The target is a PadR family transcriptional regulator from Coprococcus catus.

Target sequence: MNKNEEAMITKLKRSTTEVLLLSLLSQKDMYGYQLTAEMKQQSNGLCNYNETTFYPILNRLLNQNMISMTRMITDQQRVRVYYHLEESGKEYYEDLKRACRLYMTTIDKILSSTEVNNNEPFN

Starting nanobody, numbered sequentially along the chain: QVQLVESGGGLVRTGGSLRLSCAASGSNVYIIETKWYRQAPGLQREWIATITPGGRTEYASSVEGRFTGSRENEETVYLYLNNLEPEDTAVYYCEVLFMGPEGLYWGQGTQVTVSS

A model of the two together, with the target as the first chain:
């Protein structure tokens, strides 16, 4: 992937971080490191976020009661924080997902129409 | 590698004010919840304040209305001590829960001394 392609992907990742994070939590409760690991795995390495990228989003969602946190004791006797998607958070996620799908479909149509125009010009 | 440092303690006269800080250092620290405790000479440690996600606060009745907790940023929390009395003399501690690092973390304490 060249420099221009990487720059575009970076912009798209920044604009979609929240909806993808909510998608992970819609699958199951997860803790901070697990969120980054699952994002990387499910995206085949394309979405390789730093854990700190999620923190402002998680904090906002906690403050809005869209997610909740639970303290769990690990096998190693340490406190681990799991995040849980609440009903209001599920509704918010569905709104974001619907908007994201609409926008991506629209963009794909635009990009595809320029491909059709490249068929054999008569000269 | 995660460390907590309390600061801002000192000697102050009755009626005075201080600002305590609880500052985290290390990689990937982000404070979720801070609890403040104090321990006066010869007494048990006493919970006095909790700062939760979004900066919401809760106080013990002994300090409510005089002490105010606030979150400065992801790594630093303050406790403002107003209208201090000699009975507020104690070592003040913060206990922090982070988003990233597992476990509960404590600072070393900061001494507050209130003279009459």
């Amino acid at each position: 992937m060249n420099k221009n392609e990487e720059a575009m992907i970076t912009k798209l990742k920044r604009s979609t971080t929240e909806v993808l994070l909510l998608s992970l939590l819609s699958q199951k409760d997860m803790y901070g490191y697990q969120l980054t690991a699952e994002m990387k795995q499910q995206s085949n390495g394309l979405c390789n976020y730093n854990e700190t990228t999620f923190y402002p989003i998680l904090n906002r969602l906690l403050n809005q009661n869209m997610i909740s946190m639970t303290r769990m004791i690990t096998d190693q006797q340490r406190v681990r924080v799991y995040y849980h998607l609440e009903e209001s958070g599920k509704e918010y996620y569905e709104d974001l997902k619907r908007a994201c799908r609409l926008y991506m479909t629209t963009i794909d149509k635009i990009l595809s129409s320029t491909e059709v125009n490249n068929n054999e010009p008569f000269n | 590698q995660v460390q907590l440092v309390e600061s801002g303690g000192g000697l102050v006269r009755t009626g005075g004010s201080l600002r305590l800080s609880c500052a985290a250092s290390g990689s990937n620290v982000y404070i979720i919840e801070t609890k403040w405790y104090r321990q006066a000479p010869g007494l048990q440690r006493e919970w006095i304040a909790t700062i939760t996600p979004g900066g919401r606060t809760e106080y013990a009745s002994s300090v409510e209305g005089r002490f105010t907790g606030s979150r400065e940023n992801e790594e630093t929390v303050y406790l403002y001590l107003n209208n201090l009395e000699p009975e507020d003399t104690a070592v003040y501690y913060c206990e922090v829960l982070f988003m990233g690092p597992e476990g509960l973390y404590w600072g070393q304490g900061t001494q507050v001394t209130v003279s009459s």

All structures and outcomes here are computed predictions, with nothing measured at the bench.

The first variant combines G54R in CDR2 with G103D in CDR3, and it comes out far behind the starting design in the prediction. Binder G54 only grazes target N63, while G103 makes a backbone hydrogen bond with target V79. The variant has no reliable pose. Either glycine may sit where a side chain is hard to fit, so the starting design remains the incumbent.

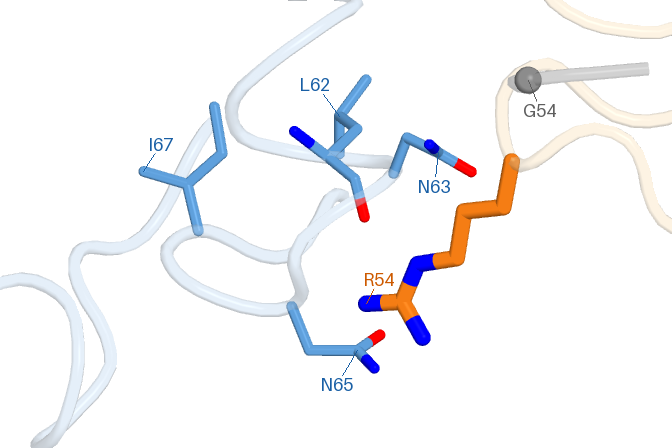
G54R is overlaid on the earlier pose near target L62, N63, N65 and I67, with the old side chain gray, the new one orange and target residues blue. Throughout, dashed lines are the polar contacts of just the one model drawn; only those that persist from model to model count as bonds in the text.

L97S, in CDR3, comes out behind. The leucine rests against target R71, V79 and V81, all on strands, and with serine the complex becomes uncertain. A small polar side chain probably covers this largely nonpolar patch poorly.

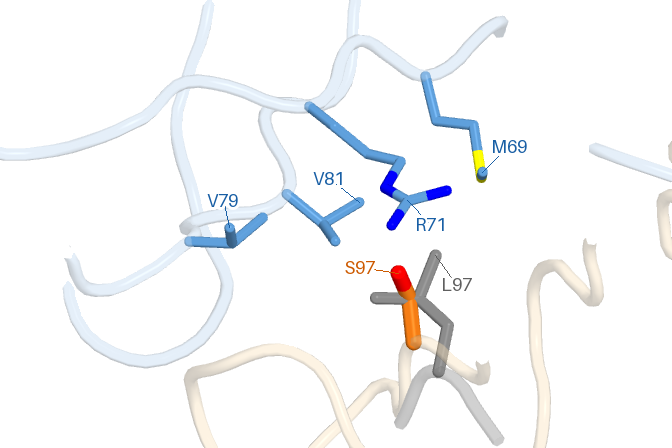
L97S is shown with target M69, R71, V79 and V81.

Pairing Y30N with E33R in CDR1 puts the design far behind. Binder Y30 lies against the target helix at Y55, P56 and N59, and E33 forms a salt bridge with target R71. No dependable pose emerges. Losing the aromatic surface and reversing the charge could each hurt, but their effects are not separated.

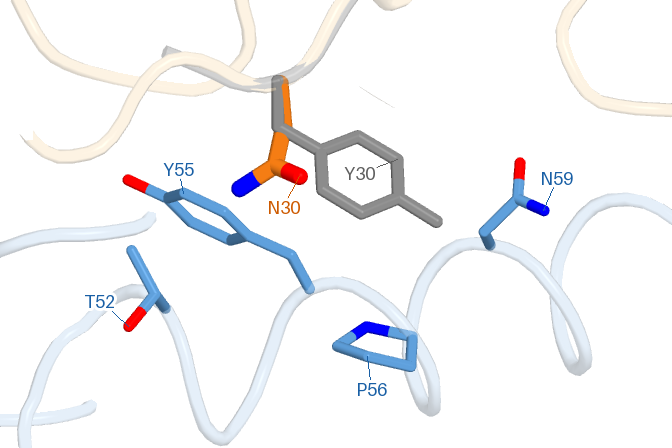
Y30N is overlaid on the earlier pose beside target T52, Y55, P56 and N59.

L97V comes out about level with the incumbent and is not kept. Valine still touches target R71 but no longer reaches V79 or V81. Set beside the serine result, this suggests that nonpolar character matters more here than leucine's full reach.

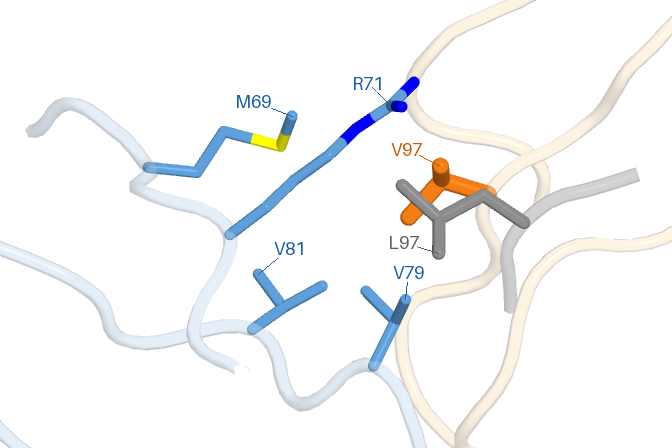
L97V is shown with target M69, R71, V79 and V81.

With R56N in CDR2 and L97F, the prediction falls behind. Binder R56 has no consistent partner at this stage, and the variant cannot be placed with confidence. Phenylalanine may be too bulky for leucine's place against the target strands, though R56N could also contribute.

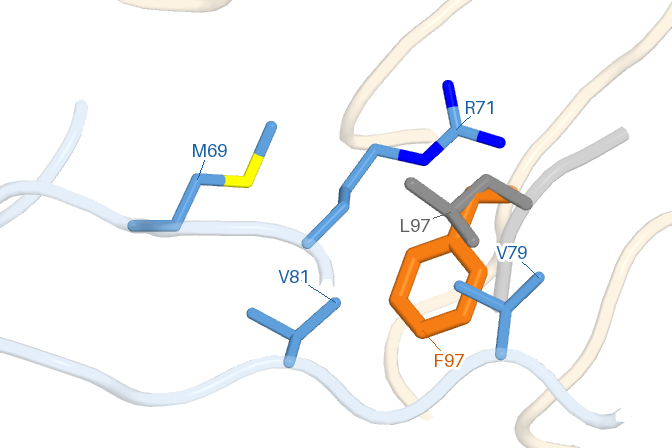
L97F appears among target M69, R71, V79 and V81.

I32L in CDR1, together with L97V, comes out ahead, and this variant becomes the incumbent. Binder L32 keeps isoleucine's contacts with target M69 and V81 and adds Y83, while V97 again touches only target R71. In the binder framework, R71 gains a hydrogen bond to target N63, and E74 gains one to target N59. Since L97V alone was neutral, the shape of leucine at 32 is the likelier source of the gain.

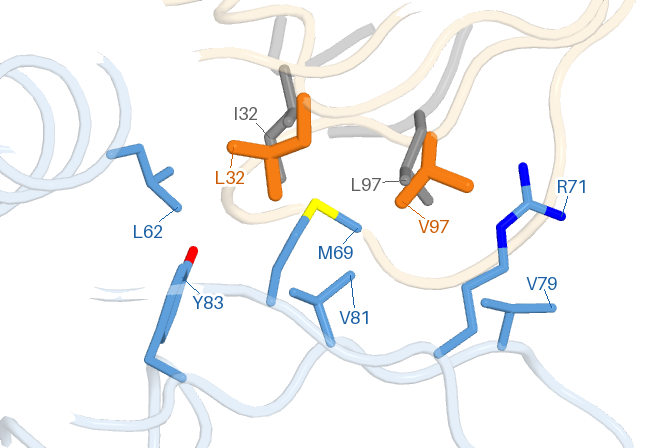
I32L and L97V are shown with target L62, M69, R71, V79, V81 and Y83.

L32Y plus G100M in CDR3 lands far behind. Binder L32 sits among target M69, V81 and Y83, and G100 just brushes target Y55. Both substitutions add bulk, so crowding is plausible, but there is no trustworthy pose to show it.

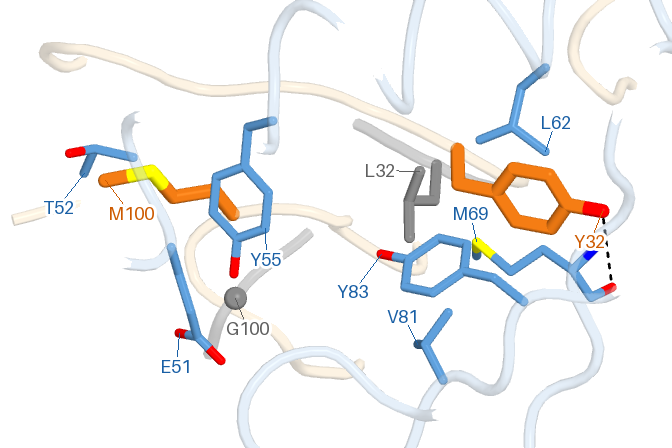
L32Y and G100M appear with target residues including Y55, M69, V81 and Y83.

K35R, in CDR1, comes out ahead in the prediction and is carried forward. Both lysine and arginine lie against target R71, despite sharing its positive charge, and binder L32 loses its contact with target M69. Arginine's flat guanidinium group can stack on another, but the contacts themselves do not explain the gain.

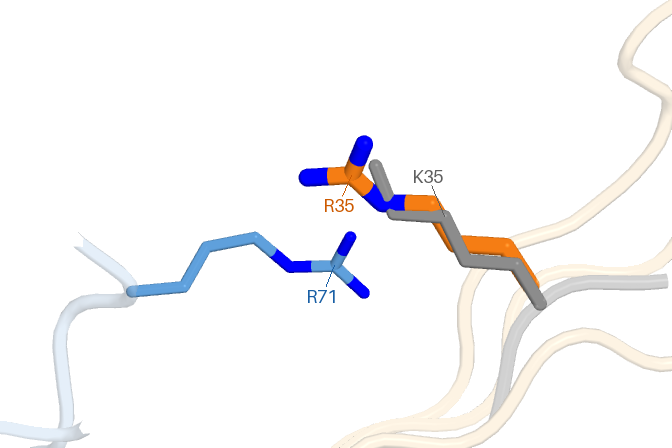
K35R is shown beside target R71.

E33Y drops the design far behind. The glutamate touches target M69 and pairs with target R71, and the tyrosine variant has no convincing pose. Both variants that remove this acid fare badly, which suggests that the salt bridge matters, perhaps especially with binder R35 close by.

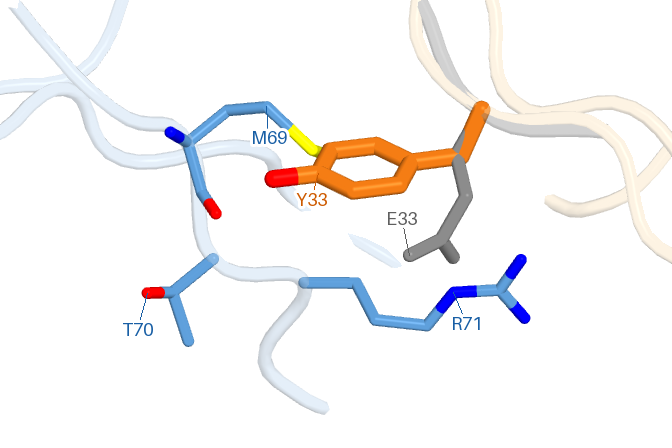
E33Y is overlaid on the earlier pose near target M69, T70 and R71.

The CDR3 pair E102W and G103V comes out behind. Binder E102 gives up salt bridges with target R78 and R80. The tryptophan instead meets target Y55 and V81 and takes over the backbone hydrogen bond to V79, leaving binder V103 barely in contact. Binder L32 and L104 pick up target M69 and I73, respectively, but binder N28 loses target T52 and Y55, and binder Y30 loses target P56. The new packing apparently does not repay the lost charge pairing and CDR1 contacts.

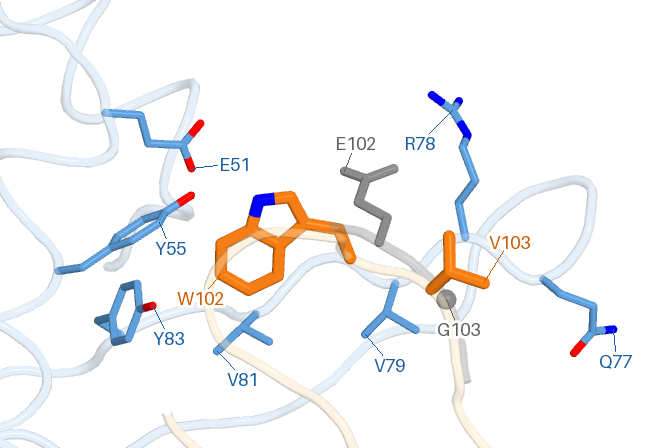
E102W and G103V are shown with target residues including Y55, Q77, R78, V79 and V81.

The reversion L32I finishes behind the incumbent. Isoleucine keeps target V81 but trades Y83 for M69, and binder P53 gains a contact with target N63. This single substitution supports leucine at 32, perhaps because branching farther from the backbone fits the patch better.

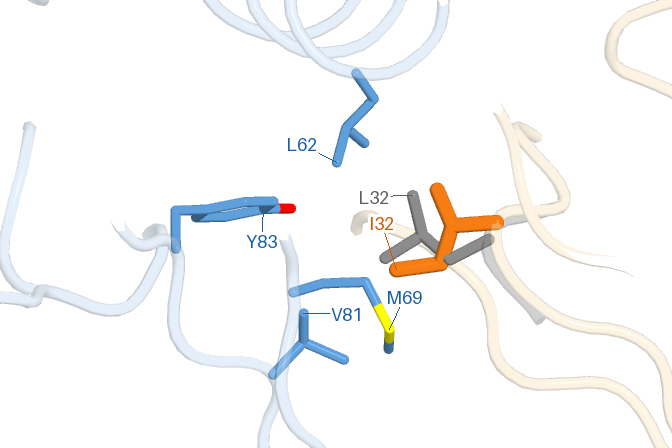
L32I is shown with target L62, M69, V81 and Y83.

Combining L32N with R56K leaves the variant far behind. Asparagine touches target M69 in place of V81 and Y83, and neither residue at binder position 56 has a steady partner. Binder V97 gains target V81, binder M99 shifts from target L58 to L62 and Y83, and binder N28 loses target Y55. A polar amide on a hydrophobic patch is the likelier problem, although it is not tested alone.

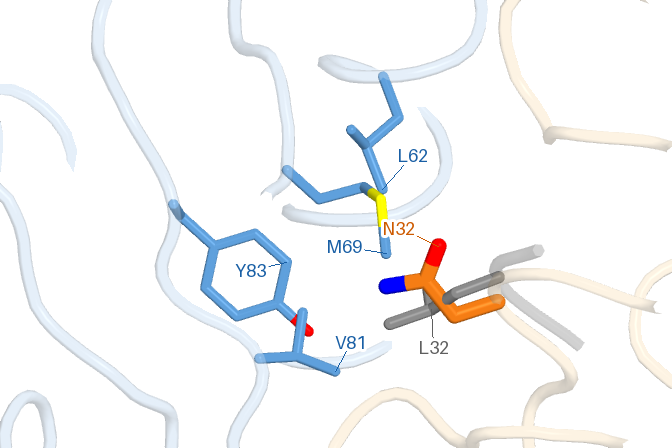
L32N appears beside target L62, M69, V81 and Y83.

R35Y comes out far behind in the prediction. It removes the arginine lying against target R71, and no reliable pose remains. Relieving the like-charge pairing is evidently not enough, and this spot may need a long, flexible side chain.

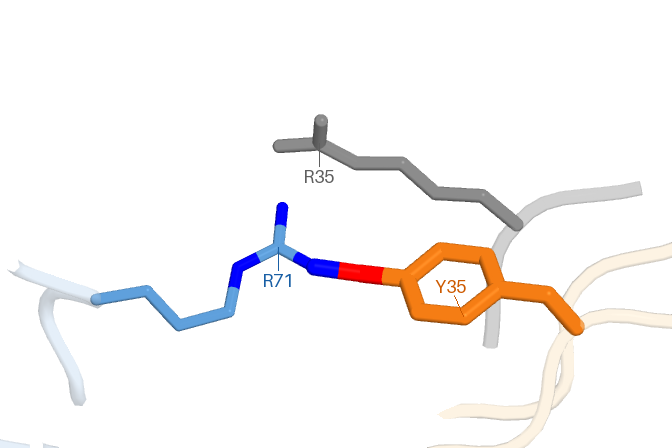
R35Y is shown next to target R71.

R35Y with L104Y in CDR3 also ends up far behind. Binder L104 rests on target V79 in the incumbent, while the variant's placement is uncertain. Because R35Y alone causes a large setback, this says little about tyrosine at 104, except that it offers no rescue.

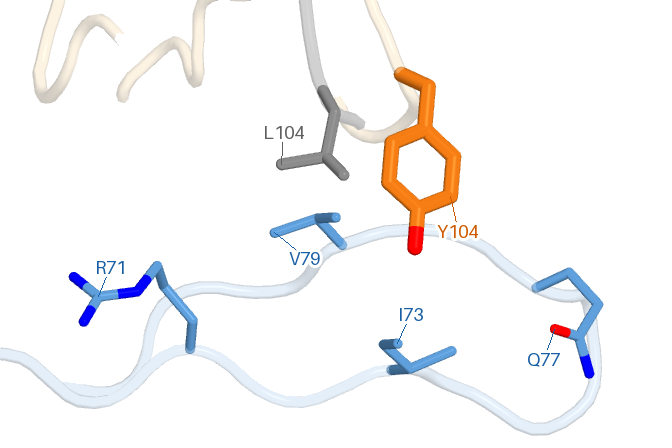
L104Y is shown with target R71, I73, Q77 and V79.

For G54F, the prediction is far behind the incumbent. By now the backbone of binder G54 hydrogen bonds to N65 in a target loop, and phenylalanine leaves the complex poorly defined. Together with the earlier variant containing G54R, this suggests a need for glycine's small size or backbone freedom.

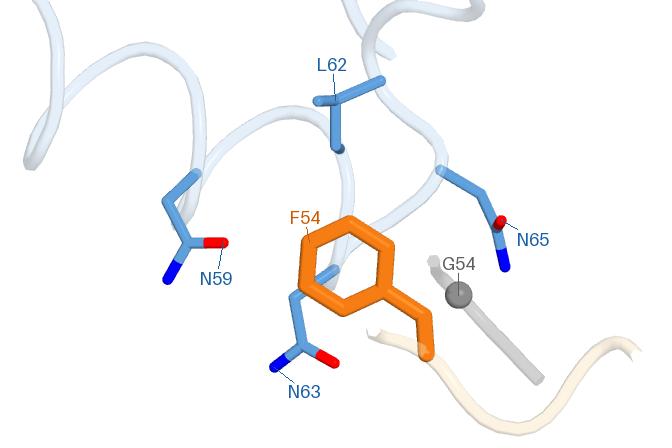
G54F appears near target N59, L62, N63 and N65.

P53Y in CDR2 plus E102Y comes out behind. Binder Y53 keeps proline's contact with target L62 and adds M69, but Y102 has no steady partner to replace the salt bridges with target R78 and R80. Binder L32, E33 and G54 also lose their respective contacts with target Y83, M69 and N65. Either the missing charge or a shifted CDR2 could be responsible.

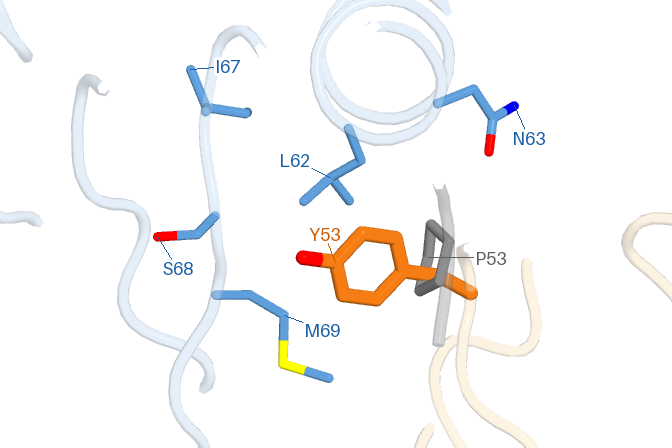
P53Y is shown with target L62, N63, I67, S68 and M69.

Binder T52Q in CDR2 and P101Y in CDR3 together come out ahead, and both are kept. Neither original residue has a consistent contact, whereas Q52 reaches target M69 and Y101 skims target V79. Binder E102 now lies against target R78 and makes a backbone hydrogen bond with V79. Binder L32 regains target M69 but loses Y83, and binder N28 leaves target T52 and Y55. Glutamine's reach may help, or removing proline may let CDR3 settle along the target strand, but neither substitution can claim the credit alone.

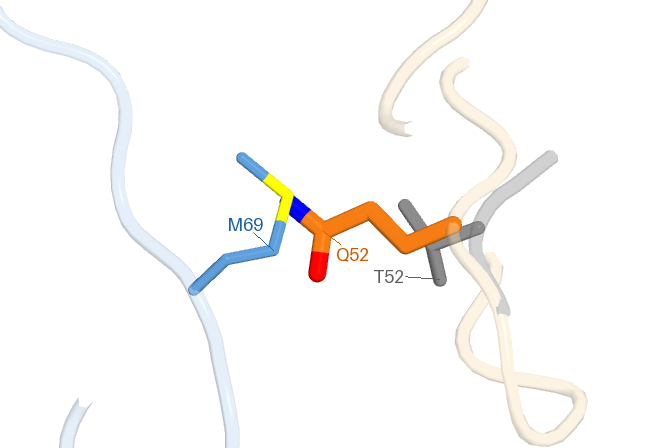
Binder T52Q is shown beside target M69.

This last incumbent is the best design overall. It carries I32L, K35R, T52Q, L97V and P101Y, and comes out far ahead of the start in the prediction, with a confidently modelled interface.

Final sequence: QVQLVESGGGLVRTGGSLRLSCAASGSNVYILETRWYRQAPGLQREWIATIQPGGRTEYASSVEGRFTGSRENEETVYLYLNNLEPEDTAVYYCEVVFMGYEGLYWGQGTQVTVSS

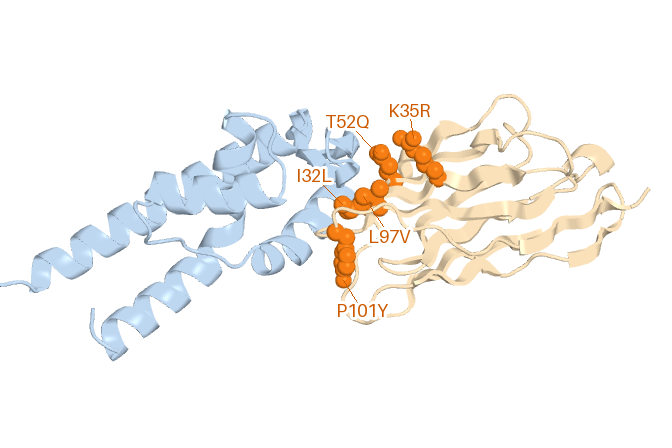
The final complex is shown with the target pale blue, the binder pale orange and side chains that differ from the start as orange spheres.

Against this target, the predictions favor moderately sized nonpolar side chains on the strands. That means leucine at binder position 32 against target M69 and V81, leucine or valine at 97, and L104 on target V79. Around target R71, they favor glutamate at binder position 33 and arginine at 35, with binder E95 supplying another salt bridge. Binder E102 suits the basic stretch at target R78 while its backbone pairs with V79, though it is only ever replaced alongside another substitution.

On the target helix, the modelled interface rests on binder Y30, P53 and M99 covering target Y55, L58, N59 and L62, supported by hydrogen bonds from framework R71 and E74. Binder G54 and R56 engage target N65, and the pair Q52 and Y101 is favored as a unit.

The predictions argue against losing the acid at binder position 33, placing small polar residues at 32 or 97, and putting aromatic rings at 35 or 54. With less certainty, because the substitutions come in pairs, they also disfavor rings at 32 or 97 and replacing the CDR3 glycines at 100 and 103.